# Changes to an antibody Fv modelled against a PrcB C-terminal domain

The starting design was an antibody Fv placed against loops and strands of a PrcB C-terminal domain-containing protein from Micromonospora. No binder was made or assayed; all structures and binding effects were computed.

Target sequence: MSRSPGRIANFRTLYHGQATVGAPTRFGLFLIRRSGSWANEWAAINAERRPAPPPPLVDLAHETVVVLAVGTRAHLGYDVTIEDVTVQGSTLVVTGVERRPVDGVMLDTACSPVHIVAARFGPEAFEDMLLNLRIKPADVSDLTM

Starting design: VH: QVQLQESGPGLVKPSETLSLTCTVSGFSITGKVLHWVRQAPGKGLEWLGVINSEGLTEYNTPFTSRLTISVDTSKNQFSLKLSSVTAADTAVYYCARSRRSALVHWGQGTLVTVSS VL: EIVLTQSPDFQSVTPKEKVTITCRASQSVDYNLHWYQQKPDQSPKLLIKHADELVSGIPSRFSGSGSGTDFTLTINSLEAEDAATYYCQQGFSNISTFGQGTKLEIK

Modelled complex:
Amino acid sequence: MSRSPGRIANFRTLYHGQATVGAPTRFGLFLIRRSGSWANEWAAINAERRPAPPPPLVDLAHETVVVLAVGTRAHLGYDVTIEDVTVQGSTLVVTGVERRPVDGVMLDTACSPVHIVAARFGPEAFEDMLLNLRIKPADVSDLTM
Amino acid sequence: QVQLQESGPGLVKPSETLSLTCTVSGFSITGKVLHWVRQAPGKGLEWLGVINSEGLTEYNTPFTSRLTISVDTSKNQFSLKLSSVTAADTAVYYCARSRRSALVHWGQGTLVTVSS
Amino acid sequence: EIVLTQSPDFQSVTPKEKVTITCRASQSVDYNLHWYQQKPDQSPKLLIKHADELVSGIPSRFSGSGSGTDFTLTINSLEAEDAATYYCQQGFSNISTFGQGTKLEIK
Repeated sequence: MSRSPGRIANFRTLYHGQATVGAPTRFGLFLIRRSGSWANEWAAINAERRPAPPPPLVDLAHETVVVLAVGTRAHLGYDVTIEDVTVQGSTLVVTGVERRPVDGVMLDTACSPVHIVAARFGPEAFEDMLLNLRIKPADVSDLTM
Repeated sequence: QVQLQESGPGLVKPSETLSLTCTVSGFSITGKVLHWVRQAPGKGLEWLGVINSEGLTEYNTPFTSRLTISVDTSKNQFSLKLSSVTAADTAVYYCARSRRSALVHWGQGTLVTVSS
Repeated sequence: EIVLTQSPDFQSVTPKEKVTITCRASQSVDYNLHWYQQKPDQSPKLLIKHADELVSGIPSRFSGSGSGTDFTLTINSLEAEDAATYYCQQGFSNISTFGQGTKLEIK
């Protein structure tokens, strides 16, 4: 009768916002487990910032960097948020929400929504990953009319 | 000994639903990630979609309206249904299991022909 | 969508020669790029995983290299049995994709 739910992982935000427009931002859900790869991703997100901010510290021996990016959008008002990170059997399942502009609020300036977290998984905690992405309207109270 | 085996009708009429089952032996599909891939004759590999043992699916964009992948952990099986087929859906269909995103185990493939 | 473009589409090669096949990704896939061999009427077979990790049981004449957007599969001293079609596949994105394939024939 009873089934165990997946294990919920503790995670902490490393970056949540907009990647630099025009930066080569990855689209989708991906994992970073190597320090060189993390430095490269951080540099890409901040490609137009001068001086480039240093990457947040991550303990890659005990943490995995999880990136959720939805690519560049032609208009402001998009956001993406990781709500949950679970391990189900040998699979990492990331639950995210993409928030999209509502009618009547359209700023013609590009954005690249991204959310990056450090999740506390060992190197062999899972074999694969899946994204459960939900689409919701943007919160109108956060927009200028 | 790991084995994935596709089964189902080899001939499907246009506009009908293509239905395939992958039977897995040698490991439990519980907690695993399972894929469908196809290959039209003389063409390259095309990724169709994925499912986990909890039923969470992801589909390649062109197939989101027509493709359903399902899983039955009690039978160690997962399935594909592709609705409204045309001749363009004629292909060899493979099931596969991934580890760390690499497709490490493949079925032998089954040819499905869509013809009136 | 991450597009993988292989080069060349087709290559005819003399046995014992070195063969290089490339795969270029439309955006970085880090090291999550895998190579497969497919012989006629057979399922694909994984050769190289994660850019450069040779799969157990695959001959050592196969190797992989690269990261980010540019990847290479190398066959050092081609053998007749290596005539096949080769595919790259990215598993970095949750929506996986394959390259278009490289057909390798023996002269």

Numbering is sequential along each chain, and residues not labelled VH or VL belong to the target. VH Val33, Val50 and Leu56 gathered around Leu130, VH Arg97 and Arg99 formed salt bridges with Glu127, and VL Phe92 lay against Arg26 and Phe30. Each step modified the parent, the best design up to that point.

## Step 1: VH serine 98 to glycine, arginine 99 to valine and arginine 100 to phenylalanine

Once these changes were in the sequence, predicted affinity was lower. In the parent, VH Ser98 hydrogen-bonded to Asp128, and both arginines contacted Glu127. The variant could not be placed reliably, but removing polar and positive groups plausibly suited this acidic loop poorly.

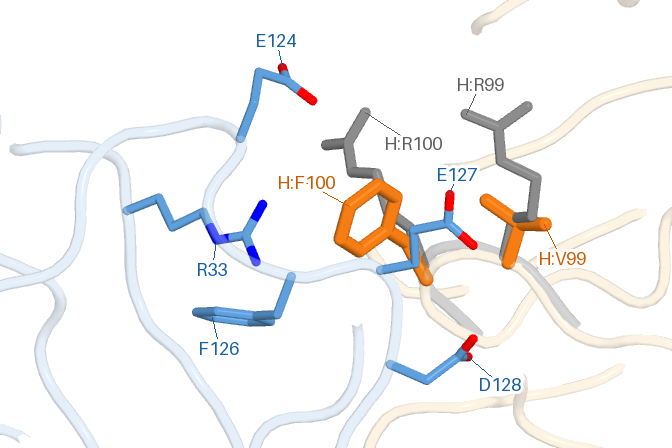
VH arginine 99 to valine and arginine 100 to phenylalanine on the parent's pose near Glu127 and Asp128, with old side chains gray, new ones orange and target residues blue. The close-ups each come from a single predicted structure, whose polar contacts are dashed; a bond that most other predictions lack is treated as absent in the text.

## Step 2: VH glutamate 54 to arginine; VL glutamine 27 to methionine

Introducing this pair gave a decline in predicted binding. VH Glu54 had formed a salt bridge with Arg3, and VL Gln27 had hydrogen-bonded to the Phe27 backbone. No dependable pose emerged, though charge repulsion and the lost amide were both possible causes.

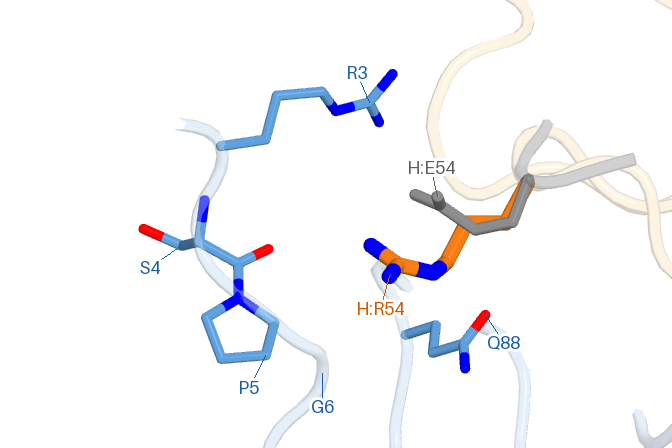
VH glutamate 54 to arginine on the parent's pose, near Arg3 and Gln88.

## Step 3: VH glycine 31 to serine and arginine 97 to lysine

There was reason to expect weaker binding from these changes. The VH Gly31 backbone had bonded to Ser90 and Thr91, while VH Arg97 paired with Glu127. The new contacts were uncertain; serine may have crowded the loop, or lysine may have poorly mimicked arginine's geometry.

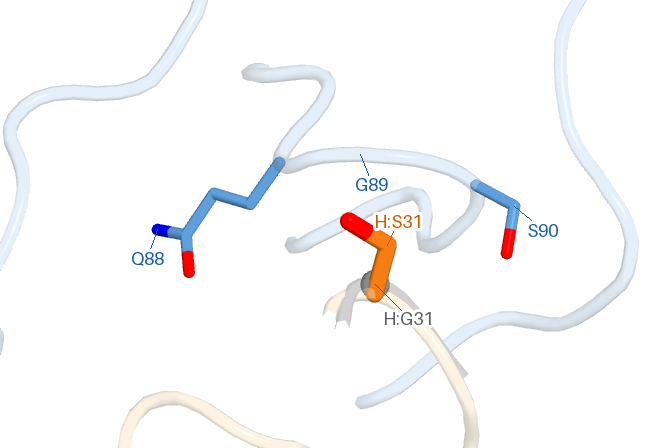
VH glycine 31 to serine, beside Gln88, Gly89 and Ser90.

## Step 4: VH glycine 31 to histidine and lysine 32 to isoleucine

As long as these changes were included, the binder was predicted to underperform the parent. VH Lys32 had only grazed the target, whereas VH Gly31 made backbone hydrogen bonds. Histidine might have obstructed that close approach, although no reliable pose confirmed this.

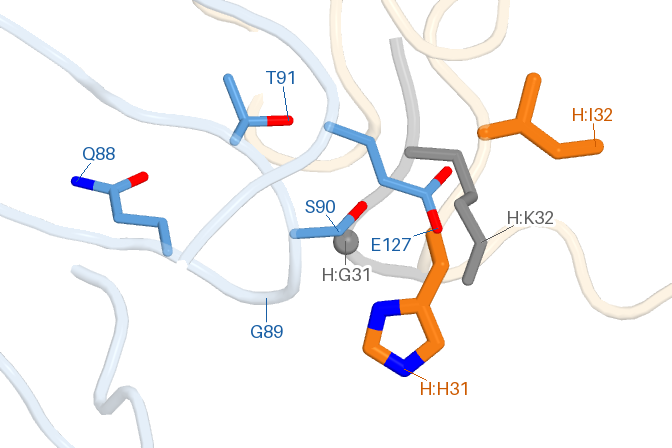
VH glycine 31 to histidine and lysine 32 to isoleucine, near Ser90, Thr91 and Glu127.

## Step 5: VH arginine 97 to leucine and arginine 100 to lysine; VL aspartate 30 to serine

Incorporating these changes reduced predicted affinity. Both VH arginines had engaged Glu127, and VL Asp30 had hydrogen-bonded to Ser37. Leucine could not preserve a salt bridge, but the unresolved pose left each change's share unknown.

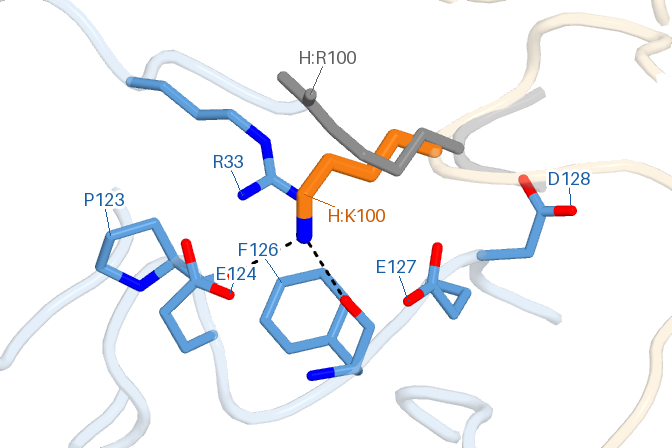
VH arginine 100 to lysine, near Arg33, Glu127 and Asp128.

## Step 6: VH glycine 31 to aspartate and glutamate 58 to tyrosine; VL glutamate 53 to arginine

When it came to this set, modelled binding got worse, and the starting design remained the parent. VH Glu58 had only brushed Leu131, and VL Glu53 had lightly touched Arg34. The variant's placement was uncertain; losing glycine or bringing two arginines together may have contributed.

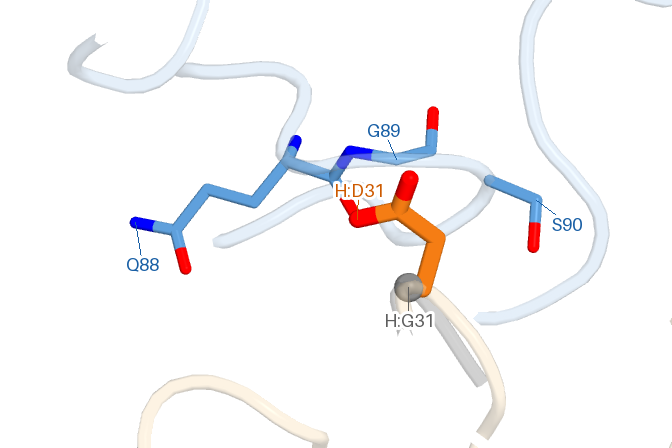
VH glycine 31 to aspartate on the parent's pose, near Gly89 and Ser90.

## Step 7: VH serine 101 to glycine; VL serine 93 to asparagine

Once this pair was in place, predicted affinity was far higher, and the variant became the parent. VH Ser101 had made a backbone hydrogen bond to Asp128, whereas glycine held no persistent contact. VL Ser93 had skimmed Phe27 and Leu29; asparagine skimmed Arg26, Leu29, Phe30 and Leu131.

These light contacts did not explain the gain. However, the pose shifted, and VH Asn52 gained hydrogen bonds to Ser90 and Thr91 while VH Gly31 and Val33 lost contacts with Thr91. Glycine's flexibility may have allowed this reseating, but neither change was tried alone.

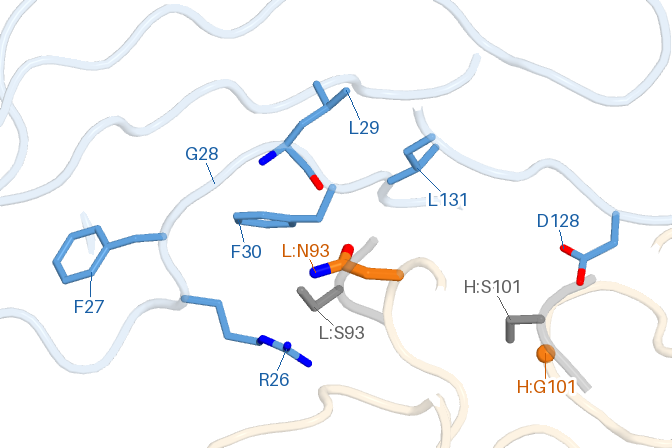
VL serine 93 to asparagine and VH serine 101 to glycine, with Leu29, Phe30, Asp128 and Leu131.

## Step 8: VH isoleucine 51 to valine and serine 98 to asparagine

Introducing these changes gave essentially no shift in predicted binding, so the parent was retained. Before and after, VH residue 51 only grazed Leu130, and VH residue 98 grazed Glu127 and Asp128. Elsewhere, packing against Arg33 and Ser37 was lost at little apparent cost.

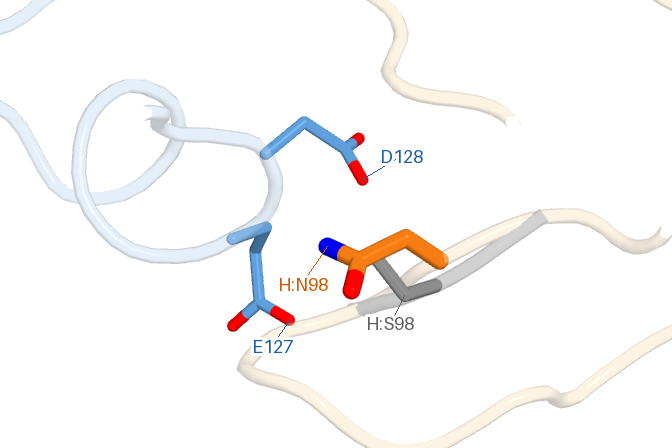
VH serine 98 to asparagine, beside Glu127 and Asp128.

## Step 9: VH asparagine 52 to serine and arginine 99 to lysine; VL serine 28 to aspartate

There was reason to expect stronger binding from this combination, and it was carried forward. VH Ser52 kept asparagine's Thr91 hydrogen bond and Leu130 packing, but rested against Ser90 instead of bonding to it. VH Lys32 and Ser53 gained bonds to Ser90, perhaps because the smaller residue made room.

VH Lys99 still lay against Glu127, without arginine's salt bridge. VL Asp28 turned a faint contact with Arg26 into packing and hydrogen-bonded to Thr25, its negative charge plausibly suiting the nearby arginine. No single change could be credited.

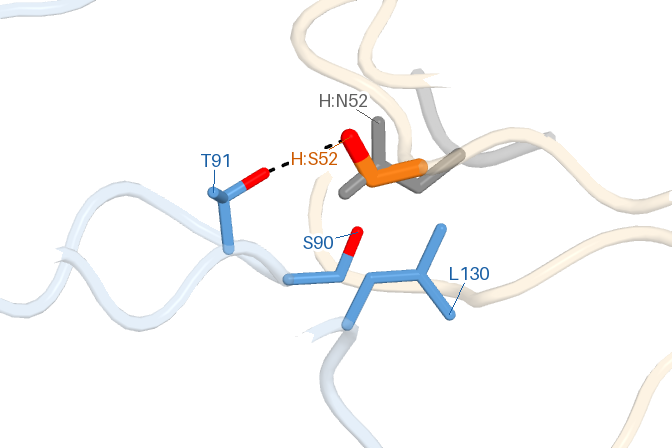
VH asparagine 52 to serine, with Ser90, Thr91 and Leu130.

## Step 10: VH serine 53 to tyrosine and serine 98 to glutamate

As long as this pair was included, predicted binding tracked the parent closely, and neither change was kept. In a different pose, VH Tyr53 exchanged serine's Ser90 hydrogen bonds for packing against Phe27, Leu29, Leu130 and Leu131. VH Glu98 lost serine's bond to Asp128. Hydrophobic contact may have offset the polar losses.

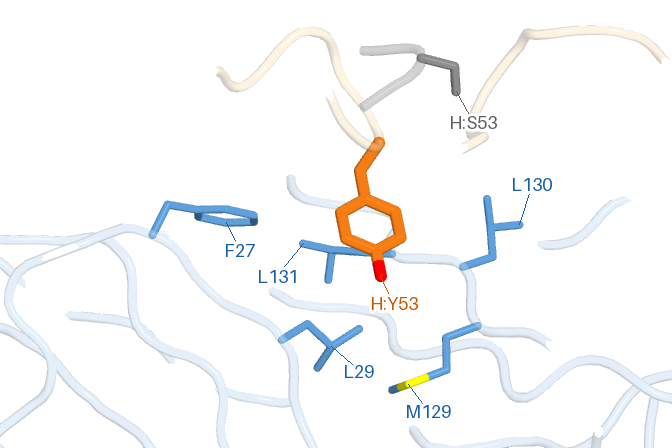
VH serine 53 to tyrosine near Phe27, Leu29, Leu130 and Leu131, with the parent laid onto the new pose.

## Step 11: VH glutamate 54 to threonine and lysine 99 to arginine; VL phenylalanine 92 to methionine

Incorporating these changes sharply reduced predicted affinity. VH Glu54 had bonded to Arg3, Ser90 and Thr91, and VL Phe92 had covered Arg26 and Phe30. No trustworthy pose resulted. Earlier parents had accommodated VH Arg99 beside Glu127, making the other changes likelier causes.

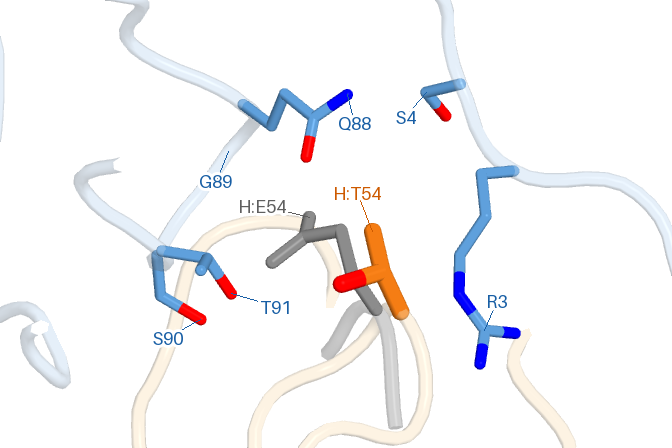
VH glutamate 54 to threonine on the parent's pose, near Arg3, Ser90 and Thr91.

## Step 12: VH glycine 31 to lysine and glutamate 54 to threonine

When it came to this pair, modelled binding got much worse. VH Gly31 had only lightly touched the target in this parent. The variant's contacts were unresolved, but lysine added bulk, and threonine probably lacked glutamate's reach to the Ser90 and Thr91 backbone.

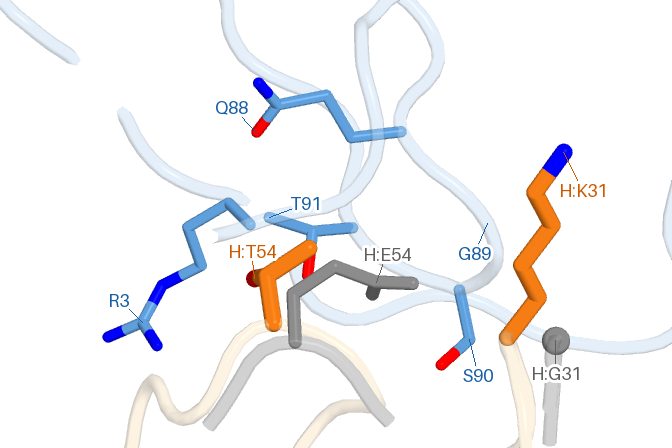
VH glutamate 54 to threonine and glycine 31 to lysine on the parent's pose, near Ser90 and Thr91.

## Step 13: VH valine 50 to glutamate; VL aspartate 28 to glutamine

Once these changes were present, predicted affinity was far lower. VH Val50 had rested on Leu130, and VL Asp28 had engaged Thr25 and Arg26. No pose was convincing; burying a charge against leucine or removing one beside arginine could have been costly.

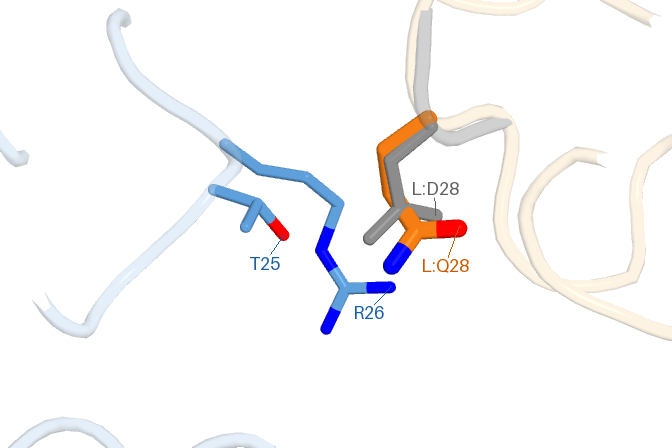
VL aspartate 28 to glutamine on the parent's pose, beside Thr25 and Arg26.

## Step 14: VH arginine 97 to histidine and glycine 101 to arginine; VL glutamate 53 to alanine

Introducing this set gave a steep decline in predicted binding. VH His97 replaced the Glu127 salt bridge with a hydrogen bond, and VL Ala53 lost the salt bridge to Arg34. VH Arg101 kept the backbone bond to Asp128 that glycine made in this parent and added contacts with Met129, which VH Val33 no longer packed against. The lost charge pairs may have outweighed the additions.

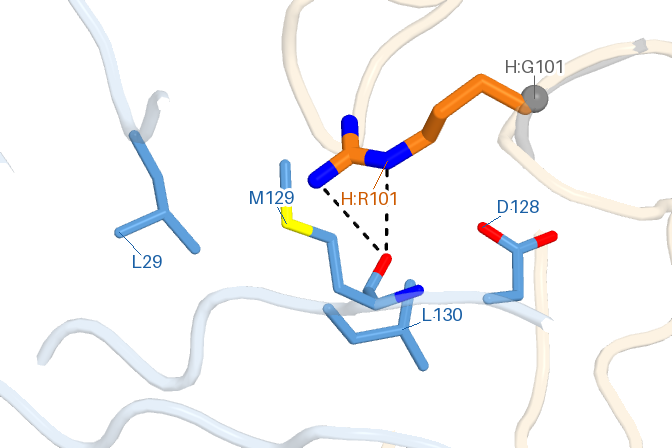
VH glycine 101 to arginine near Asp128 and Met129, with the parent laid onto the new pose.

## Step 15: VH isoleucine 51 to phenylalanine, glutamate 54 to glutamine and lysine 99 to tyrosine

There was reason to expect much weaker binding from these changes. VH Ile51 had brushed Leu130, and VH Lys99 had lain against Glu127. The variant could not be positioned confidently. Neutral glutamine may have held Ser90 and Thr91 less well than glutamate, or the aromatic rings may have fitted poorly.

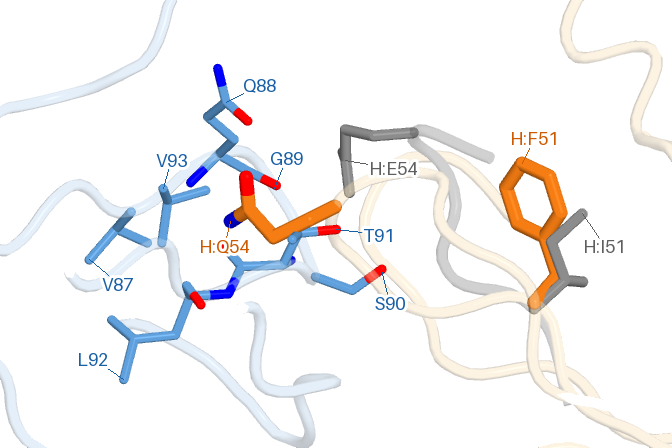
VH glutamate 54 to glutamine and isoleucine 51 to phenylalanine on the parent's pose, near Gln88, Ser90 and Thr91.

## Step 16: VH arginine 100 to phenylalanine; VL phenylalanine 92 to glutamine

As long as both changes were included, predicted binding fell far below the parent's. VH Phe100 kept the backbone bonds to Glu127 and Asp128 and added packing that included Leu31, Arg33 and Phe126. VL Gln92 retained Phe30 and bonded to the Leu29 backbone, but lost Arg26. The pose shifted, and VH Val50 came off Leu130, suggesting that the new contacts displaced more useful ones.

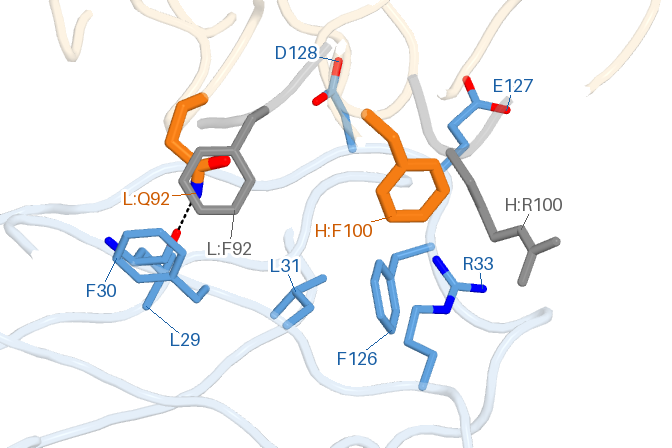
VH arginine 100 to phenylalanine and VL phenylalanine 92 to glutamine, with Leu29, Phe30, Arg33 and Phe126.

## Step 17: VH glutamate 54 to tryptophan and arginine 97 to histidine; VL asparagine 94 to methionine

Incorporating these changes greatly reduced predicted affinity. In the parent, VH Glu54 bonded to Ser90 and Thr91, VH Arg97 to Glu127, and VL Asn94 to the Leu131 backbone. No reliable pose remained, possibly because these polar anchors were disturbed together.

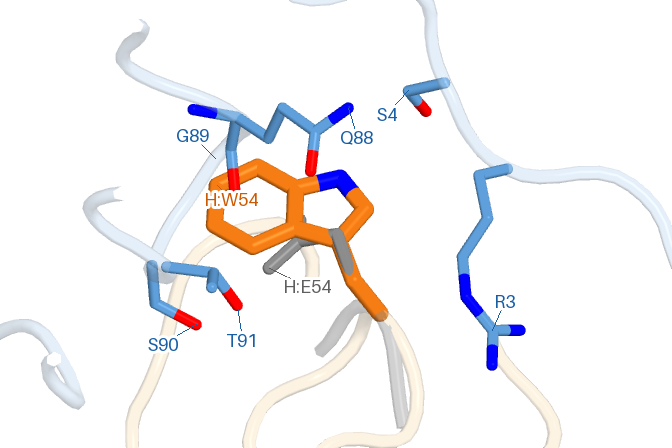
VH glutamate 54 to tryptophan on the parent's pose, near Arg3, Ser90 and Thr91.

## What the predictions favored

The best design came from step 9 and had a confidently modelled interface, with far stronger predicted binding than the start. It carried VH Ser52, Lys99 and Gly101 together with VL Asp28 and Asn93.

Final design: VH: QVQLQESGPGLVKPSETLSLTCTVSGFSITGKVLHWVRQAPGKGLEWLGVISSEGLTEYNTPFTSRLTISVDTSKNQFSLKLSSVTAADTAVYYCARSKRGALVHWGQGTLVTVSS VL: EIVLTQSPDFQSVTPKEKVTITCRASQDVDYNLHWYQQKPDQSPKLLIKHADELVSGIPSRFSGSGSGTDFTLTINSLEAEDAATYYCQQGFNNISTFGQGTKLEIK

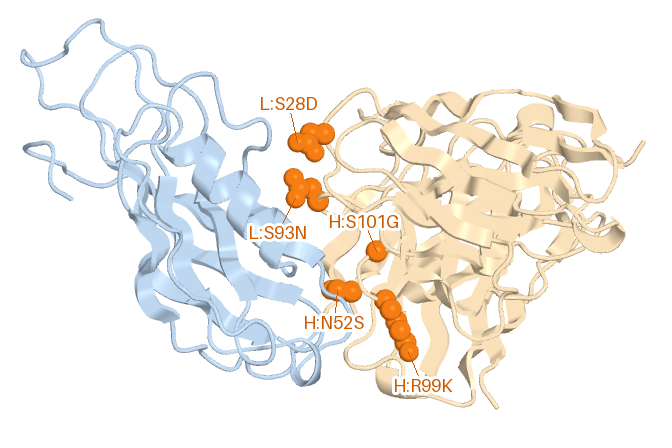
The final complex, with the target pale blue, the binder pale orange and side chains differing from the start as orange spheres.

The predictions favored a hydrophobic center, with VH Val33, Val50 and Leu56 around Leu130, and aromatic VL Phe92 against Arg26 and Phe30. Around it, they favored complementary charges: VH Arg97 at Glu127, VL Asp28 and Asp30 near Arg26, and VL Asp52 and Glu53 at Arg34. The small hydroxyl residues VH Ser52 and Ser53 and acidic VH Glu54 suited Ser90 and Thr91. The backbone of VH Arg100 and Gly101 held Asp128, while the amide of VL Asn94 met the Leu131 backbone.

The predictions disfavored variants that replaced VH Gly31, Glu54 or Arg97, put a charge at VH position 50 or phenylalanine at VH position 100, or removed the ring of VL Phe92. Because changes always came in groups, these individual preferences remained inferences. Overall, the models favored compact changes that preserved the hydrophobic center and polar anchors over bulky side chains that simply added contacts.